Engineer: The target is a DUF1330 domain-containing protein from Chloroflexota: MEPHAQGSDTGKTAYLVGDIEVTDPEKYGEYASGVPETVAAYGGKYLVRGVSGEVLEGLWQPNRLVVLEFESMERAKAWYDSPEYADLKKIRQNASIGNLIFADGA

The starting nanobody, numbered sequentially along its chain, is: QVKLEESGGGLVQAGRSLRLSCAASEHLSDYDIVGWFRQAPGKERESVAVINWSGNRTSYADSVKGRFTISRDNAKKTLYLQMNSLKPEDTAVYYCAAFHLDYPAKASWGQGTQVTVSS

Structure prediction before any mutation:
């Protein structure tokens, strides 16, 4: 079975949506101070950073919400897998429990 | 810039309980996360128990789950750590701290209170 070709096909924006439970805020601070530069280096921007959402309905009780916007899914994935982000990713994973997804924009 | 002052530390026999208090000069709900940390001799400081600004989410180090309880009294601007079934391994200086997670330089720390658990 042949995989689909990878590449920009629409110009659709892409989003990282994260719900992060911080377990060690002292160590998480190292992540928080360093990560914005890596996001910006890949053309990303914060749409939601670190506020708790107000629950309107349902069972989801988010902790720390993060929404990043990138110009494409390829740029978003390049950031997530980048050498600039690699050490910070480890810090976040050791200082928090994260539920993170990428999603295409409309 | 909140000022934090811990109290309630001391010498206690293993198996007993101790309650730490942390008095804050400002409302702790103005911070993203508040909690208790500890540092034993020769070890790095570690997170013990944390609570988010709403008070409905807590996280505990594995070594203290089921024995320690963090709580907060917003009216008194006080954070508590109830420490039950104490073990010699719990011996450390305990610190109260308050964090703005996106502004780590604005973190506030107490001076620490010694807890010593004898066998």
């Amino acid at each position: 079975m042949e995989p689909h070709a990878q590449g920009s096909d629409t110009g659709k924006t892409a989003y990282l949506v994260g719900d992060i439970e911080v377990t060690d805020p002292e160590k998480y601070g190292e992540y928080a101070s360093g990560v914005p530069e890596t996001v910006a280096a890949y053309g990303g921007k914060y749409l939601v950073r670190g506020v708790s959402g107000e629950v309107l309905e349902g069972l989801w009780q988010p902790n720390r919400l993060v929404v990043l916007e990138f110009e494409s899914m390829e740029r978003a994935k390049a950031w997530y897998d980048s050498p600039e982000y690699a050490d910070l990713k480890k810090i976040r994973q050791n200082a928090s429990i994260g539920n993170l997804i990428f999603a295409d924009g409309a | 810039q909140v000022k934090l002052e811990e109290s309630g530390g001391g010498l206690v026999q293993a198996g007993r309980s101790l309650r730490l208090s942390c008095a804050a000069s400002e409302h702790l709900s103005d911070y993203d996360i508040v909690g208790w940390f500890r540092q034993a001799p020769g070890k790095e400081r570690e997170s013990v128990a944390v609570i988010n600004w709403s008070g409905n989410r807590t996280s505990y180090a594995d070594s203290v789950k089921g024995r320690f309880t963090i709580s907060r009294d917003n009216a008194k601007k006080t954070l508590y750590l109830q420490m039950n079934s104490l073990k010699p391994e719990d011996t450390a200086v305990y610190y109260c701290a308050a964090f703005h997670l996106d502004y780590p330089a604005k973190a506030s720390w107490g001076q620490g209170t010694q807890v010593t658990v004898s066998s």

Analyst: All structures and outcomes here are computed rather than measured, with each effect inferred by comparing predicted interfaces.

Engineer: How does Val50Tyr/Pro104Tyr affect the binder's recognition of the target?

Analyst: Predicted recognition suffers badly. Val50 in CDR2 rests against target Pro25, and Pro104 in CDR3 against target Gly29 and Ser33. With both tyrosines, no reliable binding arrangement emerges. The large rings may crowd the interface, but either edit could be responsible.

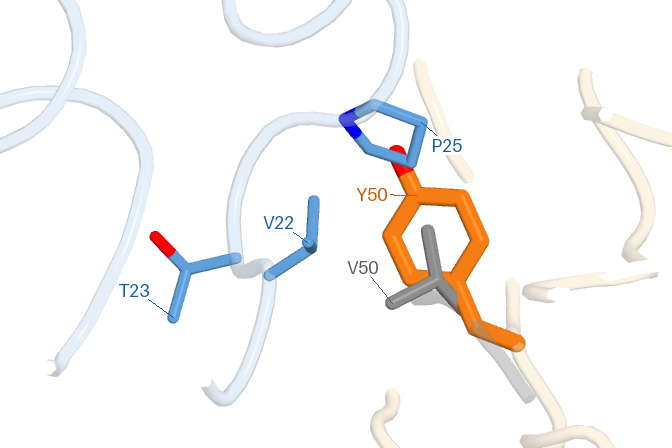
Val50Tyr beside target Val22, Thr23 and Pro25, with the old side chain gray, the new one orange and target residues blue. Here and below, any dashes link polar atoms that lie close in one sampled model; the text goes by what most predictions agree on, which may be fewer bonds.

Engineer: Is Gly55Ser/Leu101Tyr likely to gain or lose affinity?

Analyst: It is predicted to gain, and becomes the working design. Ser55 gives CDR2 a hydrogen bond to target Asn63 where glycine had no steady contact. In CDR3, Tyr101 keeps leucine's contacts with target Val22 and Arg64 but leaves Pro25 and Tyr28. Binder Arg57 also gains a salt bridge to target Glu21. The new polar contacts may outweigh the lost packing.

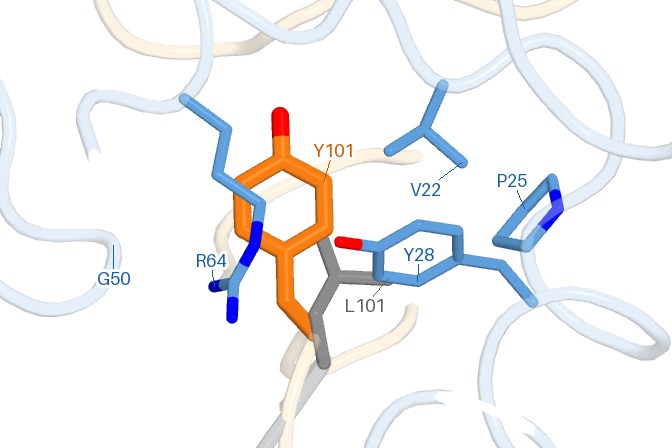
Leu101Tyr among target Val22, Pro25, Tyr28 and Arg64.

Engineer: Tell me if Asn52Val/Ser54Gly/Tyr101Phe compromises binding.

Analyst: Yes, modelled binding is compromised. Phe101 touches more of the target, adding Pro25, Tyr28 and Gly29. But in CDR2, Val52 loses asparagine's faint contacts and Gly54 loses a hydrogen bond to target Ser52. Framework Ser47 also lets go of target Thr23 and Asp24. Broader packing apparently fails to make up for these losses.

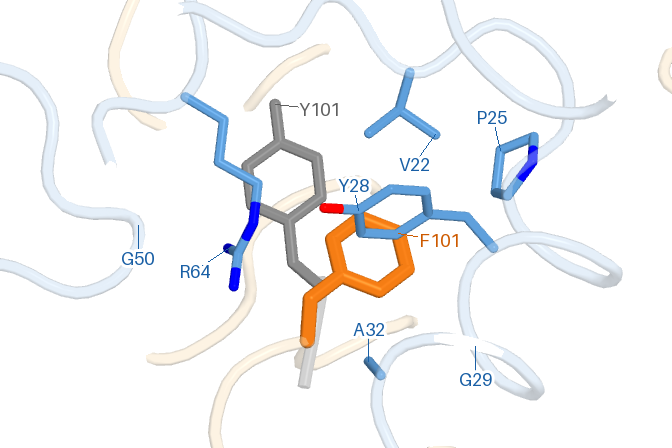
Tyr101Phe with target Val22, Pro25, Tyr28, Gly29 and Arg64.

Engineer: Is Asn52Ile/Phe99Ile a gain-of-affinity pair?

Analyst: No, predicted affinity drops sharply, and the binder finds no dependable placement. Asn52 only grazes the target, whereas Phe99 in CDR3 lies against target Pro25 and Glu26. Isoleucine may be a poor substitute for that flat ring, though the edits aren't tested separately.

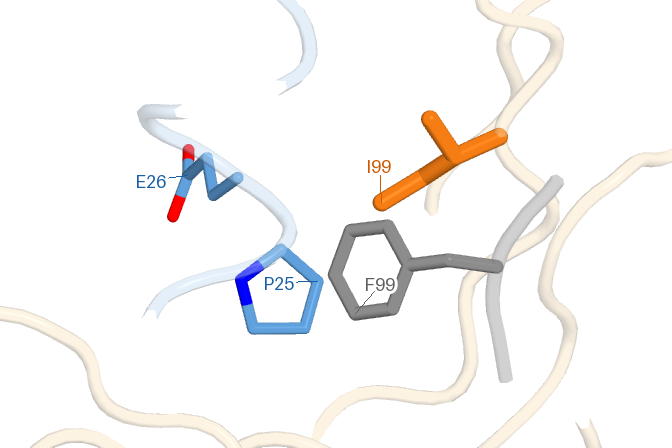
Phe99Ile next to target Pro25 and Glu26.

Engineer: Evaluate the effect of Ser55Phe/Tyr101Ile on affinity.

Analyst: Computed affinity decreases. Phe55 trades the hydrogen bond to target Asn63 for contacts with target Gly53, Glu54, Val55, Pro62 and Leu65. Ile101 moves from target Val22 and Arg64 to Pro25 and Tyr28, while binder Ser54 switches hydrogen-bond partners. This suggests that the loops shift into a less favorable fit.

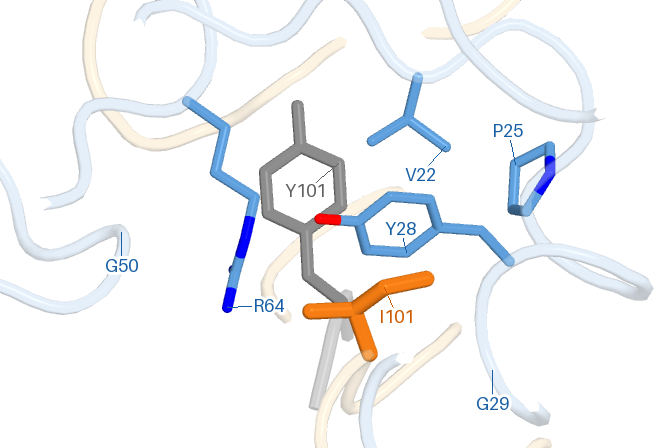
Tyr101Ile amid target Val22, Pro25, Tyr28 and Arg64.

Engineer: With Thr58Ser/Ser59Glu, would you call the binder stronger or weaker?

Analyst: Weaker, by prediction. In CDR2, Ser59 hydrogen-bonds to target Glu21, and Glu59 replaces that bond with a nearby negative charge, which probably repels. Ser58 gives up only a marginal contact with the same target glutamate.

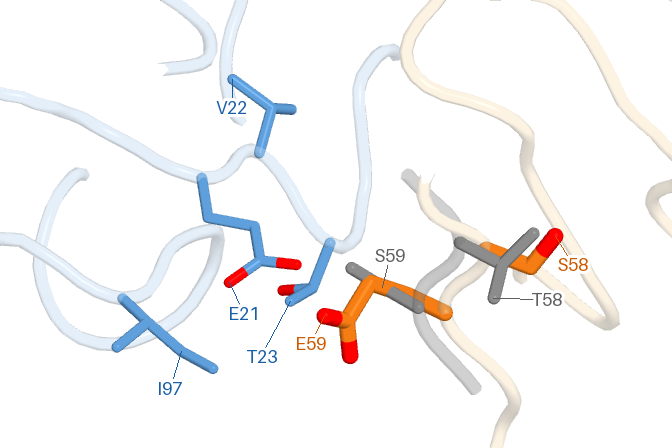
Thr58Ser/Ser59Glu near target Glu21, Val22 and Thr23.

Engineer: Help me understand what Ile33Leu/Phe99Tyr does to recognition.

Analyst: Recognition is predicted to suffer greatly. Tyr99 keeps the ring's contacts and adds a hydrogen bond to the backbone of target Pro25. However, Ile33 in CDR1 sits against target Val22 and Pro25, and Leu33 merely brushes the proline. Binder Ser47 and Val50 also lose target Thr23. Accommodating the new hydroxyl may loosen the surrounding fit.

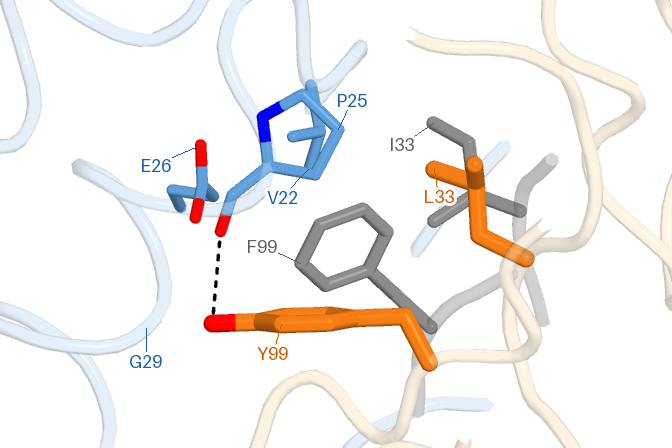
Ile33Leu/Phe99Tyr around target Val22, Pro25 and Glu26.

Engineer: Assess whether Ser55Leu/Arg57Trp/Tyr101Asp gains or loses affinity.

Analyst: It is expected to lose a great deal, and yields no trustworthy complex. The edits remove the hydrogen bond to target Asn63, the salt bridge to target Glu21 and the ring against target Val22 and Arg64. Any of those losses could matter.

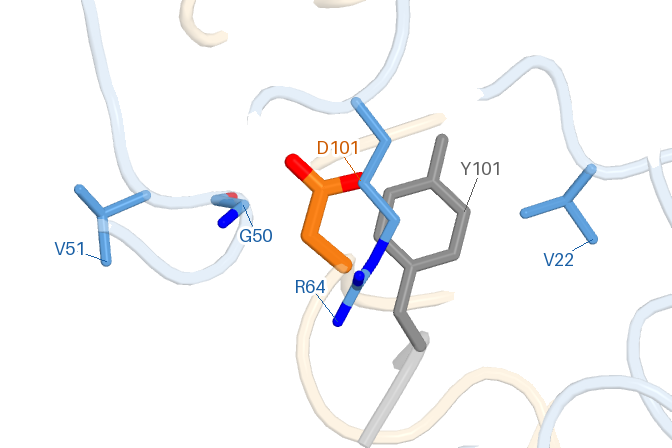
Tyr101Asp beside target Val22, Gly50, Val51 and Arg64.

Engineer: Does Ile33Leu/Pro104Leu compromise binding?

Analyst: Yes, in the prediction it does. This time Leu33 keeps both of isoleucine's contacts, and Leu104 adds target Tyr28 to Gly29. But binder Asp102 loses its salt bridge to target Arg49, and binder Ser59 its bond to target Glu21. Replacing the rigid proline with leucine may reshape CDR3.

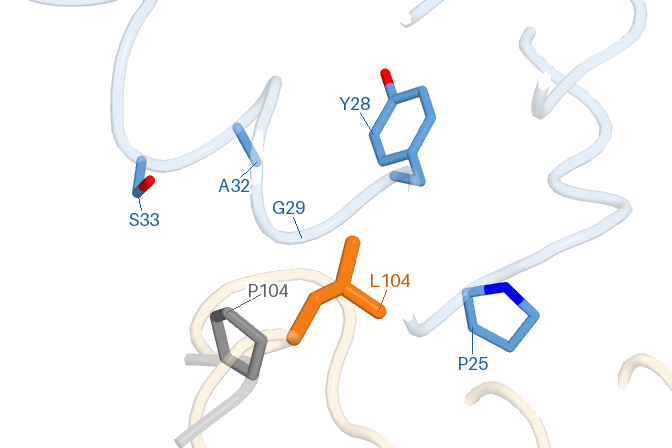
Pro104Leu by target Tyr28, Gly29, Ala32 and Ser33.

Engineer: Does Tyr101Glu/Asp102Gln bring a gain in affinity?

Analyst: No, it greatly reduces predicted affinity. Asp102 forms salt bridges with target Arg49 and Arg64, while neutral Gln102 holds no steady contact. Glu101 leaves target Val22, touches Gly50 and Arg64, and hydrogen-bonds to the Val51 backbone. Moving the negative charge one position along doesn't restore the bridges.

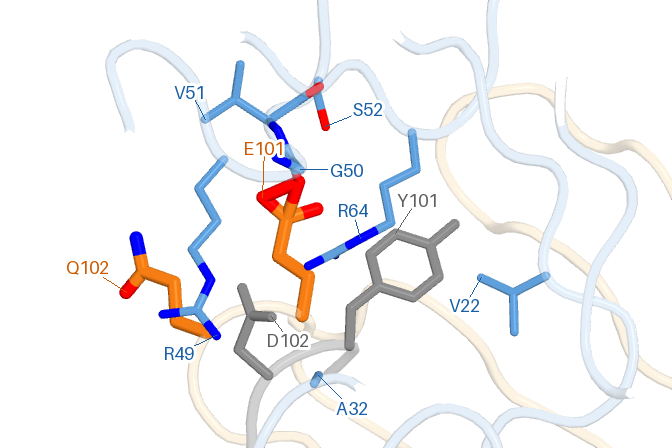
Tyr101Glu/Asp102Gln with target Val22, Arg49, Val51 and Arg64.

Engineer: What effect does Val50Leu/Phe99Met/Tyr101Asn have on affinity?

Analyst: Modelled affinity decreases steeply, leaving the binder's position uncertain. Val50 touches target Thr23 and Pro25, Phe99 covers target Pro25 and Glu26, and Tyr101 meets target Val22 and Arg64. Removing both rings plausibly takes away too much of the packing surface.

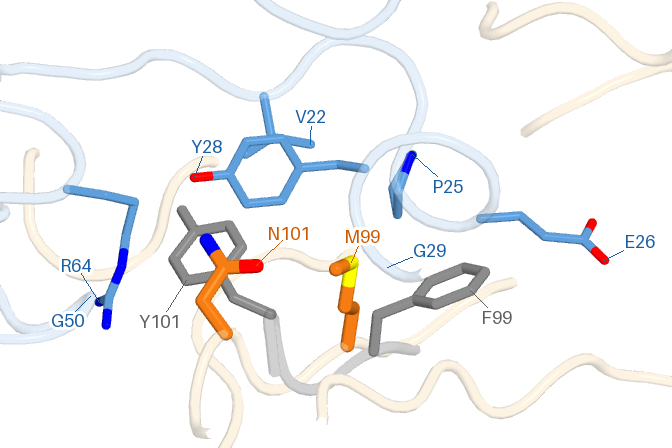
Phe99Met/Tyr101Asn near target Val22, Pro25, Glu26 and Arg64.

Engineer: Would Ile33Val/Asn56Gly/Pro104Gly make a stronger or weaker binder?

Analyst: A stronger one is predicted, and it becomes the working design. The smaller Val33 still reaches target Val22 and Pro25. Position 56 has no steady contact either way, and Gly104 leaves target Gly29 to skim Ala32 and Ser33. Elsewhere, binder Asp32 gains a salt bridge to target Arg64 and binder Asn52 meets target Glu21, although Arg57 loses its bridge and Ser47 its contacts. Smaller, more flexible residues may let the loops settle better.

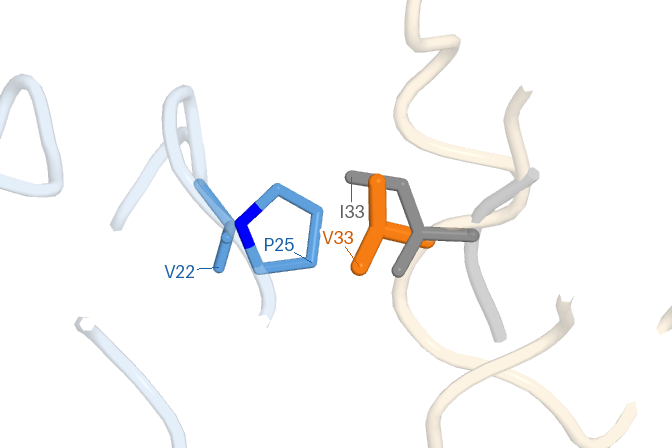
Ile33Val against target Val22 and Pro25.

Engineer: How is recognition affected by Ser59Asp/Tyr101Thr?

Analyst: Predicted recognition suffers severely. Tyr101 now spans target Tyr28, Gly29, Ala32 and Arg64, and hydrogen-bonds to the Pro25 backbone. Thr101 touches Pro25 and Tyr28 and bonds to Arg64, but loses Gly29, Ala32 and the Pro25 bond, probably because it is too short. Asp59 makes firmer contact with target Thr23, yet again puts an acid in the region of target Glu21.

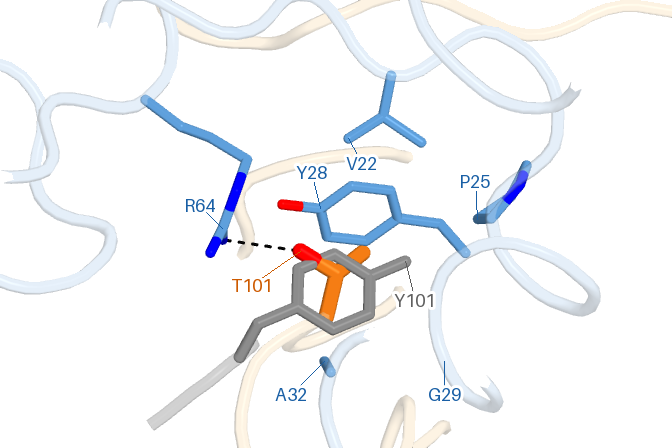
Tyr101Thr among target Pro25, Tyr28, Gly29, Ala32 and Arg64.

Engineer: Is Asp32Lys/Ser55Gly/Gly104Phe likely to gain or lose affinity?

Analyst: It is predicted to lose heavily. Reversing the charge at CDR1 position 32 exchanges the salt bridge to target Arg64 and a bond to the target Val51 backbone for a hydrogen bond to target Ser52. Gly55 loses target Asn63, and Phe104 hardly reaches target Gly29. New salt bridges from binder Glu44 and Arg57 apparently don't compensate.

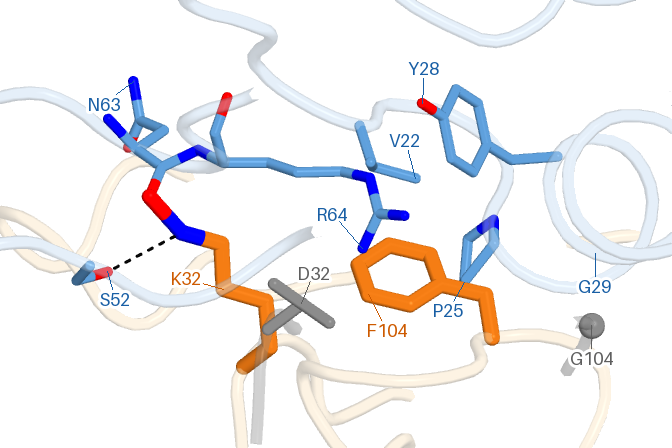
Asp32Lys/Gly104Phe with target Gly29, Ser52, Asn63 and Arg64.

Engineer: Tell me whether Val50Leu/Gly104Leu compromises binding.

Analyst: No, predicted binding stays about the same, and the working design is unchanged. Leu50 keeps valine's contacts with target Thr23 and Pro25, while Leu104 loses only glycine's faint ones. Both sites seem to tolerate leucine in this setting.

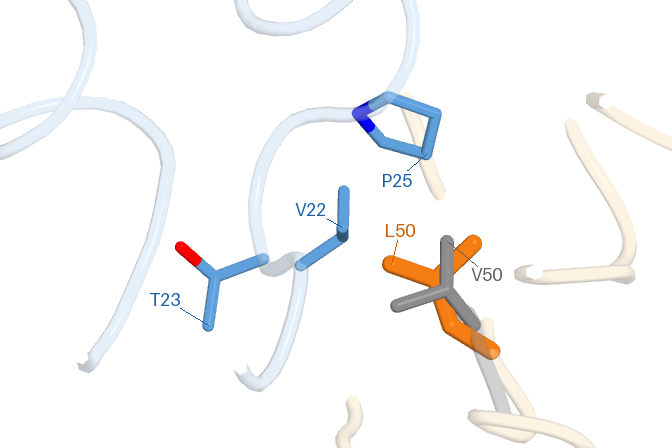
Val50Leu beside target Val22, Thr23 and Pro25.

Engineer: Is Ser55Gly/Tyr101Phe a gain-of-affinity pair?

Analyst: No, it reduces computed affinity. Gly55 bonds to target Pro62 and Asn63 through its backbone but loses serine's packing against Asn63. Phe101 keeps the ring's contacts and adds target Val22 and Pro25, but loses the hydrogen bond to the Pro25 backbone. Either missing hydroxyl could explain the decline.

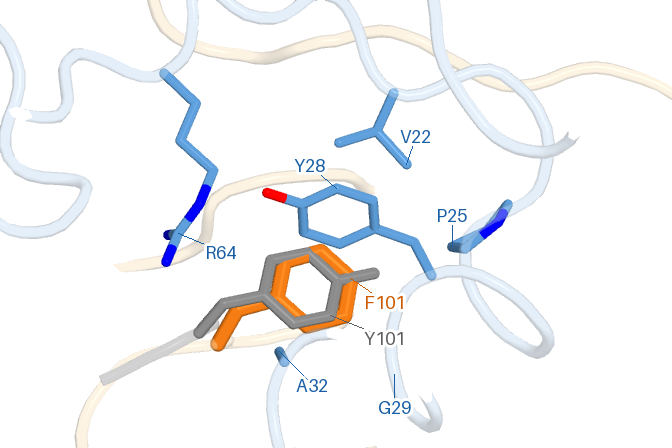
Tyr101Phe amid target Val22, Pro25, Tyr28, Ala32 and Arg64.

Engineer: Evaluate how Asp30Asn/His100Arg affects affinity.

Analyst: Predicted affinity increases, and both edits are kept. Position 30 in CDR1 and position 100 in CDR3 only graze target Val51, before and after. Binder Asp102 gains a hydrogen bond from its backbone to target Arg49, while binder Tyr103 loses contact with that arginine. These contacts don't clearly explain the gain.

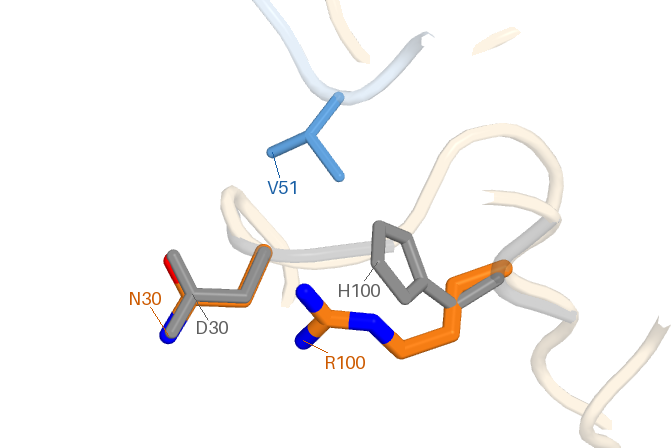
Asp30Asn/His100Arg near target Val51.

Engineer: Which design is best overall?

Analyst: That last one, carrying Asp30Asn/Ile33Val/Gly55Ser/Asn56Gly/His100Arg/Leu101Tyr/Pro104Gly. It is predicted to be far better than the start, with a confidently modelled interface: QVKLEESGGGLVQAGRSLRLSCAASEHLSNYDVVGWFRQAPGKERESVAVINWSSGRTSYADSVKGRFTISRDNAKKTLYLQMNSLKPEDTAVYYCAAFRYDYGAKASWGQGTQVTVSS

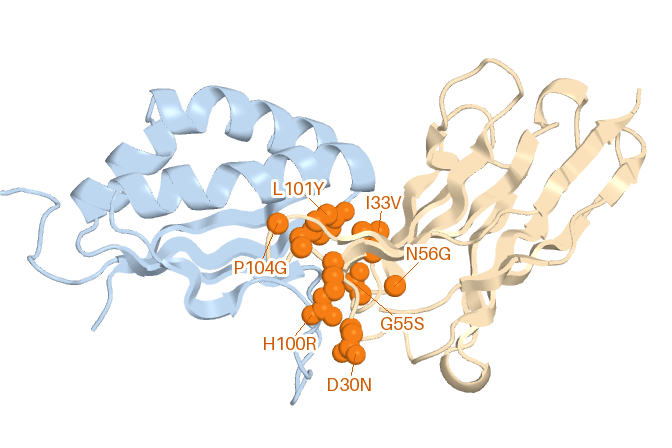
The final complex, with the target pale blue, the binder pale orange and side chains that differ from the start as orange spheres.

Engineer: What does this target want from a binder?

Analyst: The predictions favor a close nonpolar fit around target Pro25, supplied by binder Val33, Phe37, Phe99 and valine or leucine at 50. They favor tyrosine at 101, long enough to lie along the helix from target Tyr28 to Ala32 and able to hydrogen-bond to the Pro25 backbone.

Around that core, they favor complementary charges, with binder Asp32 facing target Arg64 and framework Arg45 facing target Glu26. Binder Asp102 is worth retaining near target Arg49, though its final bond uses the backbone. In CDR2, polar Asn52, Ser54, Ser55 and Arg57 suit target Glu21, Val22 and the loop from Gln61 to Asn63.

They disfavor acids at binder position 59, lysine at 32, aromatics at 104, and replacing Phe99 or Tyr101. Because every design combines edits, these preferences are inferences, and added contacts often fail to help when existing salt bridges or hydrogen bonds are lost.